Variants of a nanobody against a Colwelliaceae DUF4440 domain-containing protein

The target was a DUF4440 domain-containing protein from Colwelliaceae.

Target sequence: MKIIKSILVMTLLLNISMSFNLHAHKNDKNEAKIETKNPVIETEAGKAITQFHQALKAGDKVTARALLADDVLIFEGGGVEKSADEYAQHHMLSDMKYLAEINTEVLDYQIKVFGDIAYAMSSSKSTGKYRGKDINSEGMETMVLQKIDGKWKIVHIHWSN

Starting nanobody, numbered sequentially along the chain: AVQLQASGGGFVQPGGSLRLSCAASGFDVRKYSVGWFRQAPGKEREFVSAIMWGGGQTYYADSVKGRFTISRDNSKNTVYLQMNSLRAEDTATYYCAAVDYGGEYDESDYDYWGQGTQVTVSS

Predicted starting complex, target first:
Amino acid sequence: MKIIKSILVMTLLLNISMSFNLHAHKNDKNEAKIETKNPVIETEAGKAITQFHQALKAGDKVTARALLADDVLIFEGGGVEKSADEYAQHHMLSDMKYLAEINTEVLDYQIKVFGDIAYAMSSSKSTGKYRGKDINSEGMETMVLQKIDGKWKIVHIHWSN
Amino acid sequence: AVQLQASGGGFVQPGGSLRLSCAASGFDVRKYSVGWFRQAPGKEREFVSAIMWGGGQTYYADSVKGRFTISRDNSKNTVYLQMNSLRAEDTATYYCAAVDYGGEYDESDYDYWGQGTQVTVSS
């Protein structure tokens, strides 16, 4: 049996609200539905997060490293990395191996931007096979970002599940 | 370079105790999961116990639960396996293994392996 590899577009998750035209003659029906976009896509801080996730998925160490502040603080599983270089040398490589084999779907997402500081919280579901094992798990991510020299950098990550 | 050295094996009577050590060098033991596996003559290597990177969640094979305790001493960069109430069926070569940010039950999860230490339980 041959299976033609369907291109796995990781992004068919957007719900597009139907727009419809209503004439305003009726009072309580005088509204138009507005297509809702993912807030990550609409902010520069959110774009930095998306680029970071894409770089990890693609195995792009240079881009992923560049989006982290040099002194980023990363928490996961009771462990800590205290710099981007520390993460990049070991933990990032393990994440890239895993993410290359796994499909991850964002379930919930929010971001808040206050001047030069932003924080984002999200949950996700991961499915697939890794090292011969079926994966079906949920994860949580918190990120804090700071605008440094005109560019958004990730200054803190907390990963849990 | 990542290196692991297992030690503490020996001869013991049934019901006795031993403590195995897995001394790590070339890495911070908090950033690696460390597992113990054993292989008896003529048998396949099997999982015994593991302690996870970071916060140190522990796992045990059903055959050793309640008798074996895995622990980590970060100041000595060493993982221990305390083996109590030993039985003849615990006779095996014991191996420690490690992997960064991963690993649980399956030996294929582990990238770095120490030399074995022999445990013999006999009357």
């Amino acid at each position: 049996m041959k299976i033609i590899k369907s291109i796995l577009v990781m992004t068919l998750l957007l719900n597009i609200s139907m727009s419809f035209n209503l004439h305003a003659h009726k009072n309580d029906k005088n509204e138009a539905k507005i297509e809702t976009k993912n807030p990550v896509i609409e902010t520069e801080a959110g774009k930095a997060i998306t680029q970071f996730h894409q770089a990890l998925k693609a195995g792009d160490k240079v881009t992923a490293r560049a989006l982290l502040a040099d002194d980023v603080l990363i928490f996961e599983g009771g462990g800590v990395e205290k710099s981007a270089d520390e993460y990049a040398q070991h933990h990032m490589l393990s994440d890239m191996k895993y993410l290359a084999e796994i499909n991850t779907e964002v379930l919930d997402y929010q971001i808040k931007v206050f001047g030069d500081i932003a924080y984002a919280m999200s949950s996700s579901k991961s499915t697939g096979k890794y090292r011969g094992k079926d994966i079906n798990s949920e994860g949580m991510e918190t990120m804090v970002l700071q605008k440094i020299d005109g560019k958004w950098k990730i200054v803190h990550i907390h990963w849990s599940n | 370079a990542v290196q692991l050295q297992a030690s503490g094996g020996g001869f013991v009577q049934p019901g006795g105790s031993l403590r195995l050590s897995c001394a790590a060098s070339g890495f911070d033991v908090r950033k690696y999961s460390v597992g113990w596996f054993r292989q008896a003559p003529g048998k396949e290597r099997e999982f015994v116990s593991a302690i996870m990177w970071g916060g140190g969640q522990t796992y045990y094979a059903d055959s050793v639960k309640g008798r074996f305790t895995i622990s980590r001493d970060n100041s000595k960069n060493t993982v221990y396996l305390q083996m109590n109430s030993l039985r003849a069926e615990d006779t095996a070569t014991y191996y420690c293994a490690a992997v960064d940010y991963g690993g649980e039950y399956d030996e294929s999860d582990y990238d770095y392996w120490g030399q074995g230490t022999q445990v013999t339980v006999s009357s």

All structures and binding changes described here were predicted by computation, and none was measured.

The first mutant, W53S, replaced Trp53 in the binder's CDR2 with serine. The starting design had no reliable placement on the target, so no contacts could be assigned to the tryptophan. For binding, the change was predicted to be detrimental, and the starting design remained the incumbent. The mutant could not be placed reliably either, which left no structural explanation.

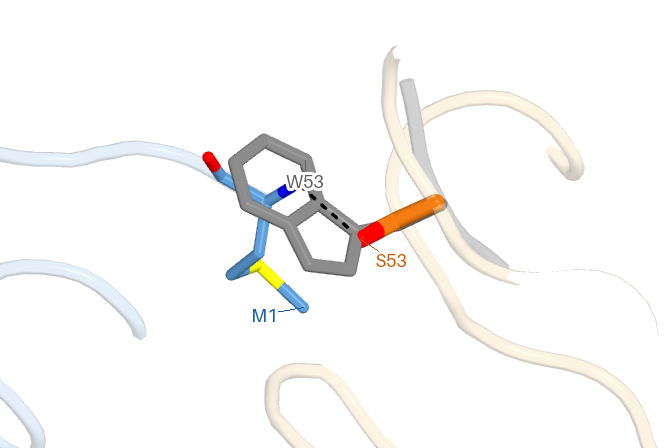
W53S near target Met1, with the old binder overlaid on the new pose, the old side chain in gray, the new one in orange and the target in blue. In every panel, a dashed line is a polar contact in that particular model; the text goes by what most predictions agree on, which may be fewer bonds.

G54L/G55T/Y101L added side chains at two CDR2 glycines and exchanged a CDR3 tyrosine for leucine, all at positions without known partners. With these changes applied, binding was expected to weaken, and they were dropped. The binding mode stayed uncertain, and their separate effects could not be distinguished.

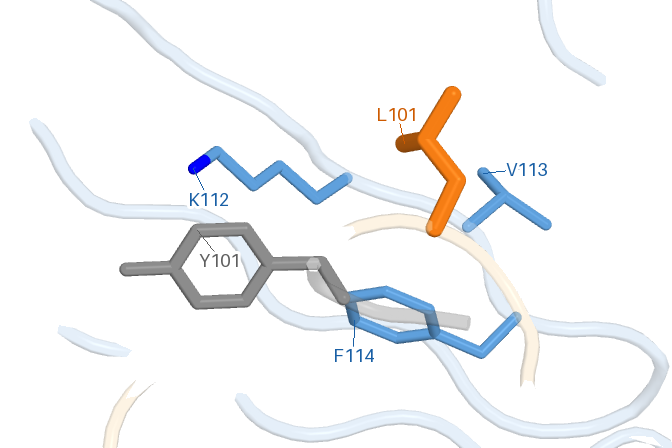
Y101L with target Lys112, Val113 and Phe114, the old binder overlaid on the new pose.

W53Y/G54S/G103P placed a smaller aromatic ring and a serine in CDR2 and a proline in CDR3, again where no contacts were established. Its modelled effect was to reduce binding, so the incumbent was kept. No dependable complex emerged to show which change was responsible.

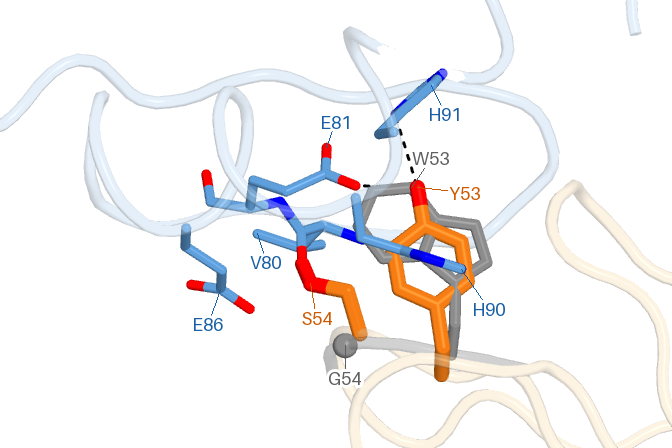
W53Y and G54S with target Val80, Glu81, Glu86, His90 and His91, the old binder overlaid on the new pose.

D106Y/D111W exchanged two CDR3 aspartates, whose partners were undefined, for large aromatic residues. Placed in the incumbent, the pair shifted predicted binding unfavorably and was set aside. The loss of negative charge or the added bulk may have mattered, but the structure was too uncertain to say.

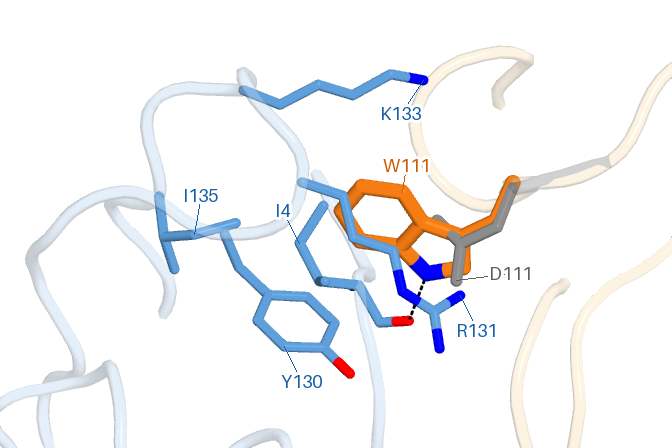
D111W with target Ile4, Tyr130, Arg131, Lys133 and Ile135, the old binder overlaid on the new pose.

G54S alone added a small polar side chain at binder Gly54, which had no assigned contacts. It was computed to be detrimental to binding and was not kept. The mutant also lacked a settled orientation. Every mutant that replaced this glycine fared worse, which might reflect a need for flexibility in CDR2, although only this one isolated the position.

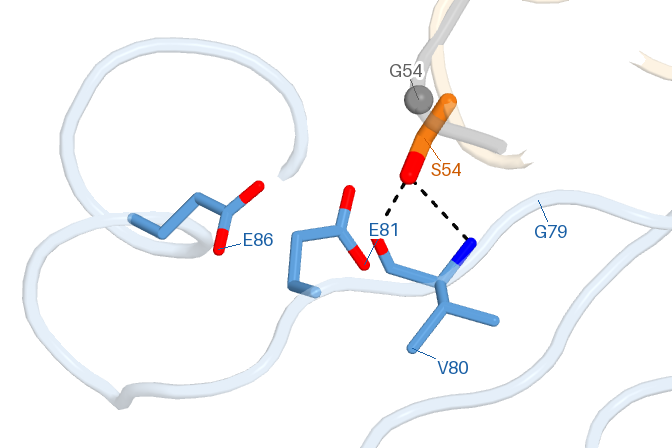
G54S with target Gly79, Val80, Glu81 and Glu86, the old binder overlaid on the new pose.

W53H put a smaller, more polar ring in place of binder Trp53, still without defined partners. Association with the target was predicted to weaken, and the incumbent stood. His53 had no trustworthy contacts. Taken with the serine mutant, the result suggested that the size or hydrophobic surface of tryptophan was useful here.

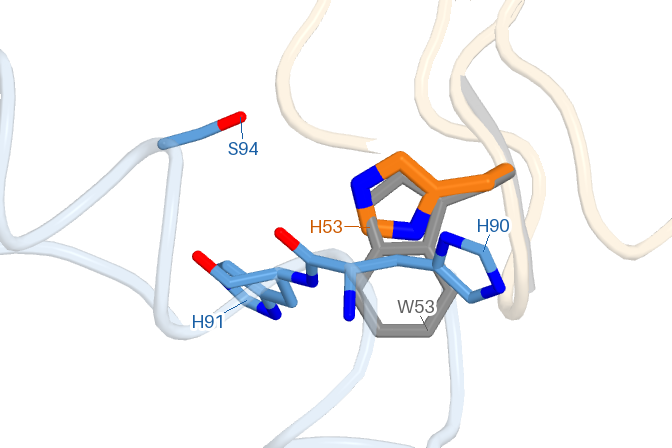
W53H with target His90, His91 and Ser94, the old binder overlaid on the new pose.

G102Y replaced Gly102 in CDR3, likewise without defined partners, with tyrosine. The change boosted predicted binding, and the mutant became the incumbent. The nanobody now adopted a credible pose, in which Tyr102 hydrogen-bonded to target Glu76, His91 and Asp95. A long, rigid side chain ending in a hydroxyl probably anchored the loop in this polar, acidic patch in a way that glycine could not.

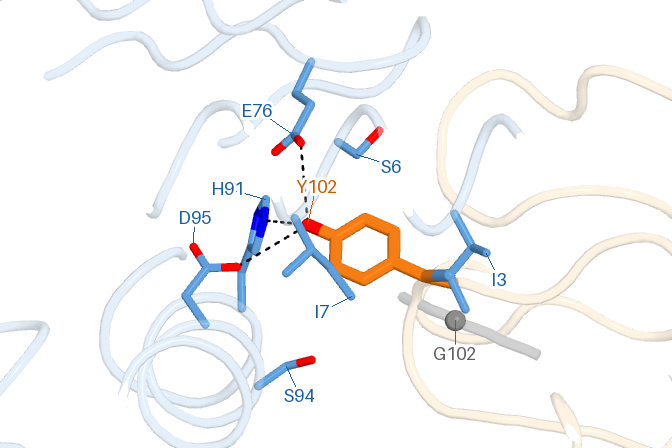
G102Y with target residues including Glu76, His91, Ser94 and Asp95.

G55R/G103P/S108D altered both CDR2 and CDR3. In the incumbent, Gly55 grazed target Gly77, Gly78 and Gly79, Gly103 had no consistent partner, and Ser108 lightly touched target Arg131. The combination shifted modelled binding very unfavorably and was rejected. The defined pose was lost. Arginine may have crowded the target's run of glycines, or proline may have distorted CDR3, but none of the changes was tested alone.

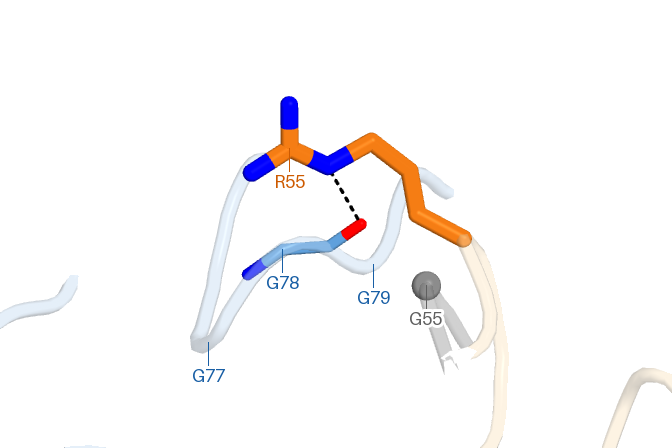
G55R with target Gly77, Gly78 and Gly79.

Q57G/Y102G/D106N changed CDR2 Gln57, which made no lasting contact, Tyr102, which bonded to target Glu76, His91 and Asp95, and Asp106, which formed a salt bridge with target Lys133. The set was predicted to be highly detrimental to binding and was discarded. The nanobody could no longer be placed reliably. Undoing G102Y was a plausible cause, though neutralizing Asp106 or loosening CDR2 could have contributed.

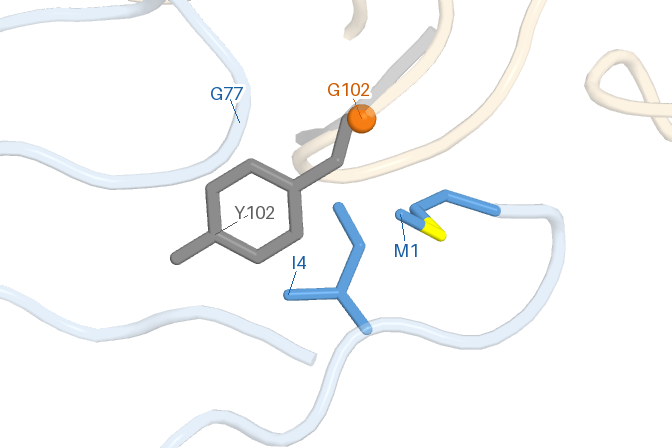
Y102G with target Met1, Ile4 and Gly77, the old binder overlaid on the new pose.

Y101K/D109Y changed two CDR3 residues: Tyr101, which lay against target His90, His91 and Ser94, and Asp109, which paired with target Lys133. With both applied, binding was expected to strengthen, and this mutant became the incumbent. Lys101 formed salt bridges with target Glu76 and Asp95 while resting against His91 and Ser94. Tyr109 gave up the ion pair but packed against target Tyr130 and Lys133, hydrogen-bonded to the Tyr130 backbone, and used its own backbone to bond with Arg131.

Nearby, binder Lys31 and Asp100 gained backbone hydrogen bonds to target His91, while binder Tyr102 lost its bond to that histidine and settled against target Asp95. A positive charge between the target's carboxylates was a likely source of the gain, but the paired changes did not establish this.

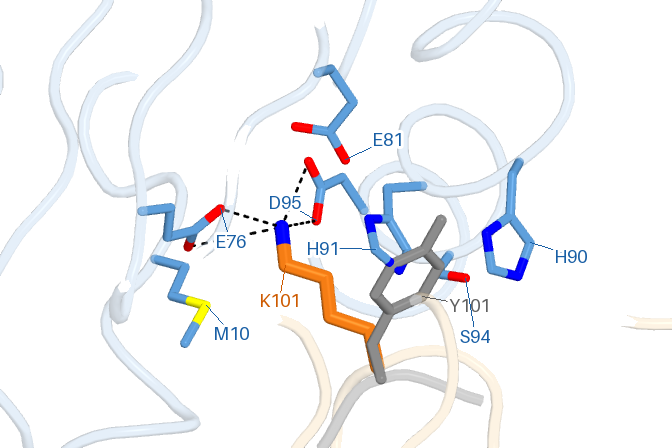
Y101K with target residues including Glu76, His90, His91, Ser94 and Asp95.

Y105F removed the hydroxyl from CDR3 Tyr105, which only brushed target Lys2. It left predicted binding essentially as it was, and the incumbent was retained. Phe105 had no persistent contact. Binder Lys31 gained packing against target His91, and binder Asp100 lost it against target His90. The hydroxyl appeared to contribute little at this edge of the interface.

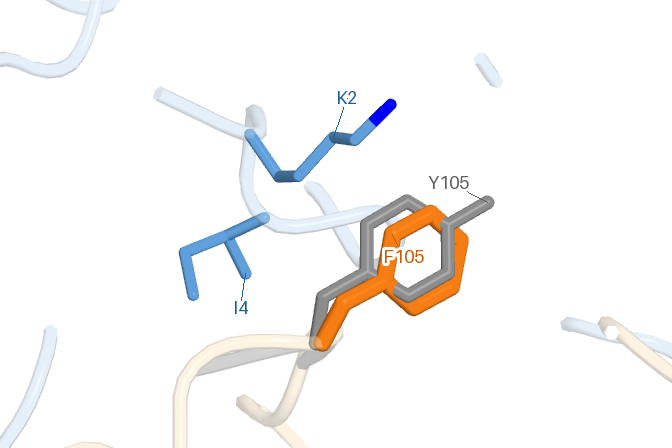
Y105F with target Lys2 and Ile4.

Y32F removed the hydroxyl from CDR1 Tyr32, which both hydrogen-bonded to and leaned on target His90. In the incumbent, this change moved computed binding sharply downward, and it was not adopted. Phe32 kept the packing but could not make the hydrogen bond. Binder Lys31 and Asp100 also lost their backbone bonds to target His91, and Asp100 no longer packed against His90, although binder Lys101 gained a bond to His91. This hydroxyl probably helped hold both loops against the target helix.

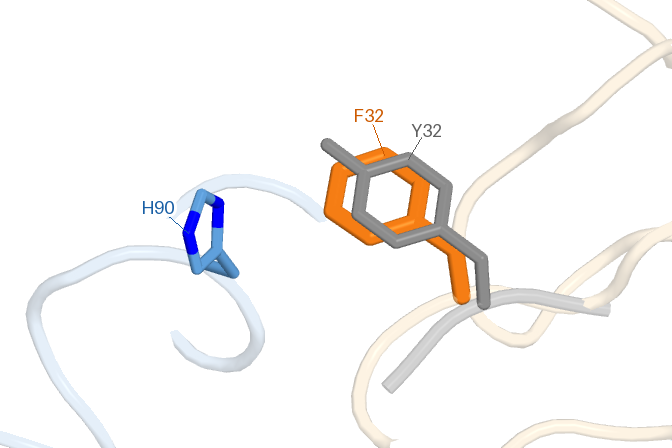
Y32F with target His90.

M52R/Y105F/Y109D changed CDR2 Met52, which had no regular partner, Tyr105, which skimmed target Lys2, and Tyr109, which engaged target Tyr130, Arg131 and Lys133. The combination was predicted to benefit binding, and all three changes passed into the new incumbent. Arg52 made only glancing contact with target Ser6, and Phe105 packed against target Ile3. The restored Asp109 regained its salt bridge with target Lys133 and kept the backbone bond to Arg131.

Elsewhere, binder Lys31 gained a salt bridge with target Glu81 and packing against His91, and binder Trp53 moved from target Gly79 to Gly77. Binder Tyr32 and Asp100 stopped packing against target His90. Better charge pairing and the hydrophobic contact with Ile3 may have outweighed those losses. No single change could be credited, and Y105F alone had been neutral.

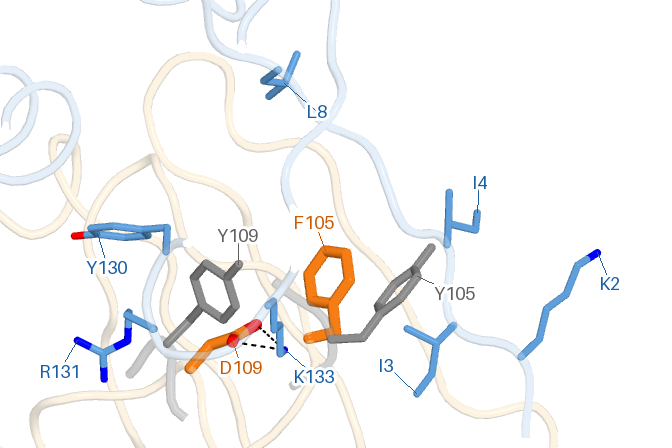
Y109D and Y105F with target residues including Lys2, Ile3, Tyr130, Arg131 and Lys133.

K101N substituted a shorter, neutral side chain for binder Lys101, which packed against target Glu76 and His91 and formed salt bridges with Glu76 and Asp95. Binding was expected to weaken greatly, and the lysine was kept. Asn101 retained only the contact with His91. Binder Lys31 lost its Glu81 bridge and His91 packing, Trp53 slipped back to target Gly79, and Tyr32 again packed against target His90. This single change supported the inference that the acidic patch favored a long, positively charged side chain.

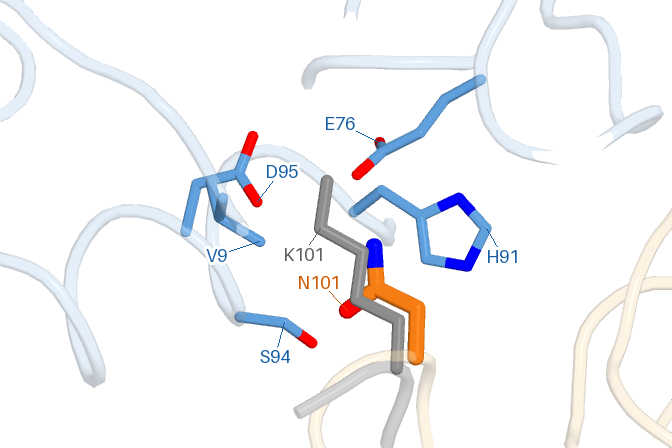
K101N with target Val9, Glu76, His91, Ser94 and Asp95.

W53I/K101H/Y102F changed three contacting binder residues. Trp53 lay against target Leu8, Glu76, Gly77 and His91, and Lys101 bridged target Glu76 and Asp95. Tyr102 packed along target Ser94, Asp95 and Tyr98 and hydrogen-bonded to Asp95. The modelled effect was a large reduction in binding, so the incumbent stayed. No reliable pose remained, possibly because a broad ring, a charge and a hydroxyl were removed together from the center of the interface.

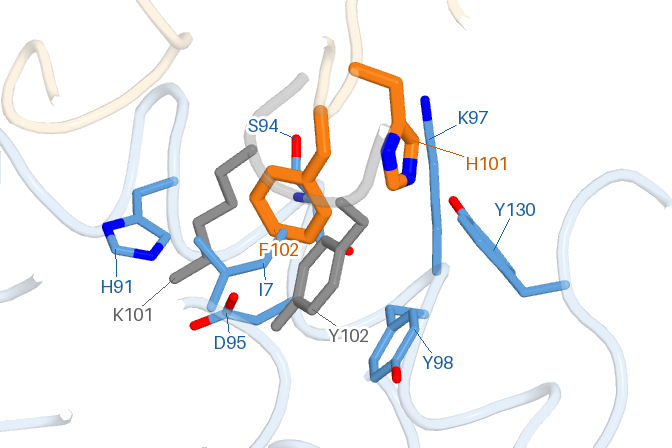
Y102F and K101H with target residues including His91, Ser94, Asp95 and Tyr98.

D111W replaced CDR3 Asp111, which formed a salt bridge with target Arg131, with tryptophan. Introduced into the incumbent, it shifted predicted binding very unfavorably and was rejected. The nanobody again lost its defined placement. The ion pair may have secured this end of CDR3, or the indole may have been too bulky, and either reading agreed with the earlier D106Y/D111W result.

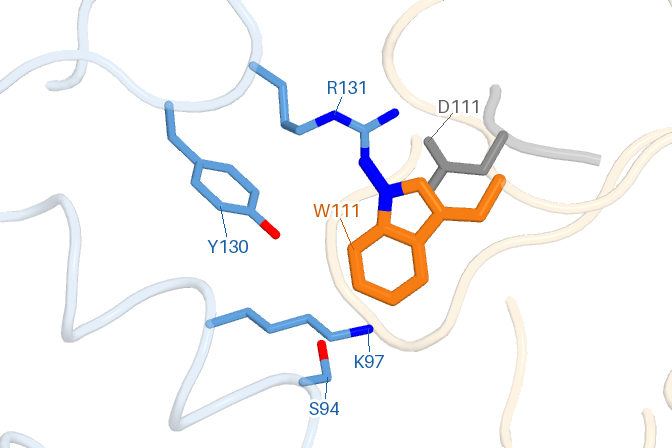
D111W with target Ser94, Lys97, Tyr130 and Arg131.

G55V/Y102H changed binder Gly55, whose backbone hydrogen-bonded to those of target Gly77 and Gly78, and binder Tyr102, which contacted target Ser94, Asp95 and Tyr98. The pair was computed to be detrimental to binding and was not carried forward. Val55 kept the bond to Gly77 but not to Gly78. His102 still bonded to Asp95 and touched Ser94 and Tyr98, but traded packing on Asp95 for target Tyr130. Branched valine may have hindered the close approach of the backbones, or histidine may have fitted the helix less well.

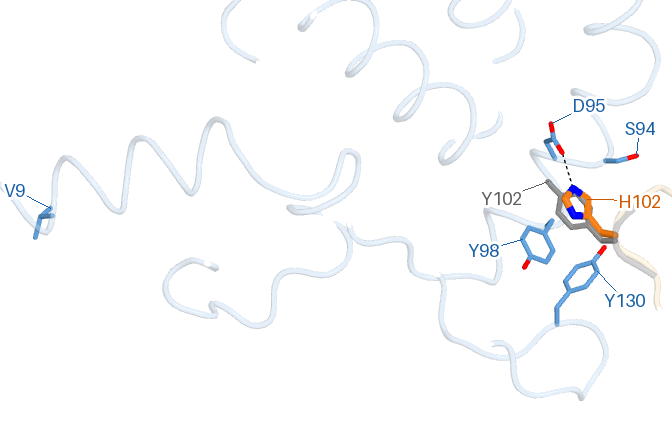
Y102H with target Val9, Ser94, Asp95, Tyr98 and Tyr130.

F105I placed a branched aliphatic residue at binder Phe105, which rested against target Ile3. Binding was expected to persist about unchanged, and the incumbent was kept. Ile105 made no stable contact and the pose shifted, with binder Asp100 gaining a hydrogen bond to target Ser94 and binder Lys31 losing its packing against target His91. As with Y105F, the position appeared tolerant.

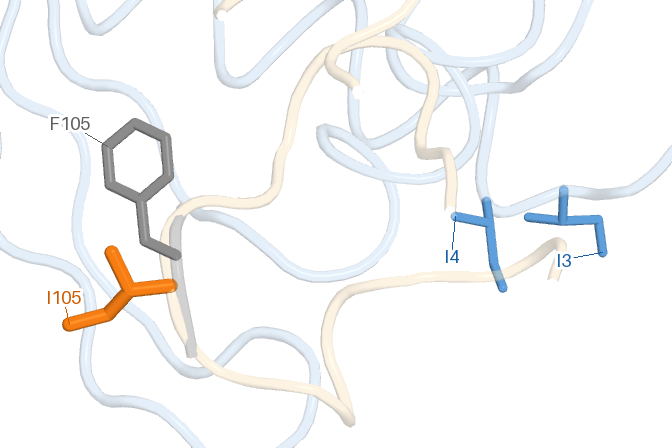
F105I with target Ile3 and Ile4.

The best design overall was the incumbent produced by M52R/Y105F/Y109D, which differed from the start by M52R/Y101K/G102Y/Y105F. Its predicted binding was far better than that of the starting design, and its interface was modelled with moderate confidence.

Final sequence: AVQLQASGGGFVQPGGSLRLSCAASGFDVRKYSVGWFRQAPGKEREFVSAIRWGGGQTYYADSVKGRFTISRDNSKNTVYLQMNSLRAEDTATYYCAAVDKYGEFDESDYDYWGQGTQVTVSS

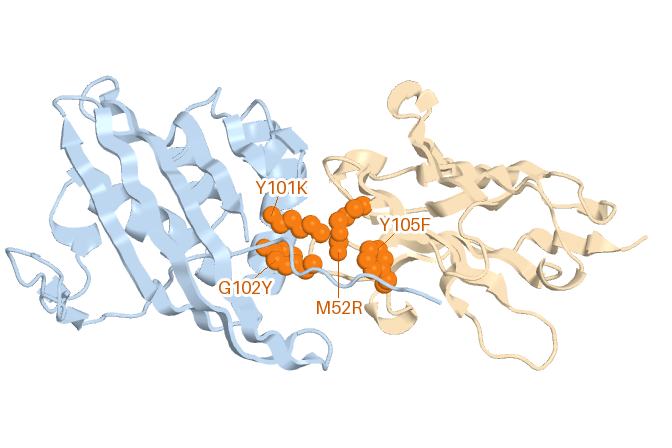
The whole final complex, with the target in pale blue, the binder in pale orange and the side chains that differ from the start as orange spheres.

Overall, the predictions favored a CDR3 that matched two oppositely charged areas of the target. At the acidic patch of Glu76 and Asp95, they favored a long cation at binder position 101 and a hydrogen-bonding aromatic residue at 102, supplied by lysine and tyrosine. At target Arg131 and Lys133, they favored binder aspartates at 106, 109 and 111, with the most direct evidence for Asp111. Around this core, the preferred binder had a large aromatic residue at 53, glycines at 54 and 55, and a tyrosine hydroxyl at 32. Binder Lys31 also paired with target Glu81 and Glu86, and framework Phe47 covered target Met1 and Ile3, though neither was varied. Binder position 105 accepted tyrosine, phenylalanine or isoleucine. The predictions argued against shrinking Trp53, adding side chains at the neighboring glycines, removing the Tyr32 hydroxyl or the Tyr102 ring, and giving up the charged side chains of Lys101 or Asp111.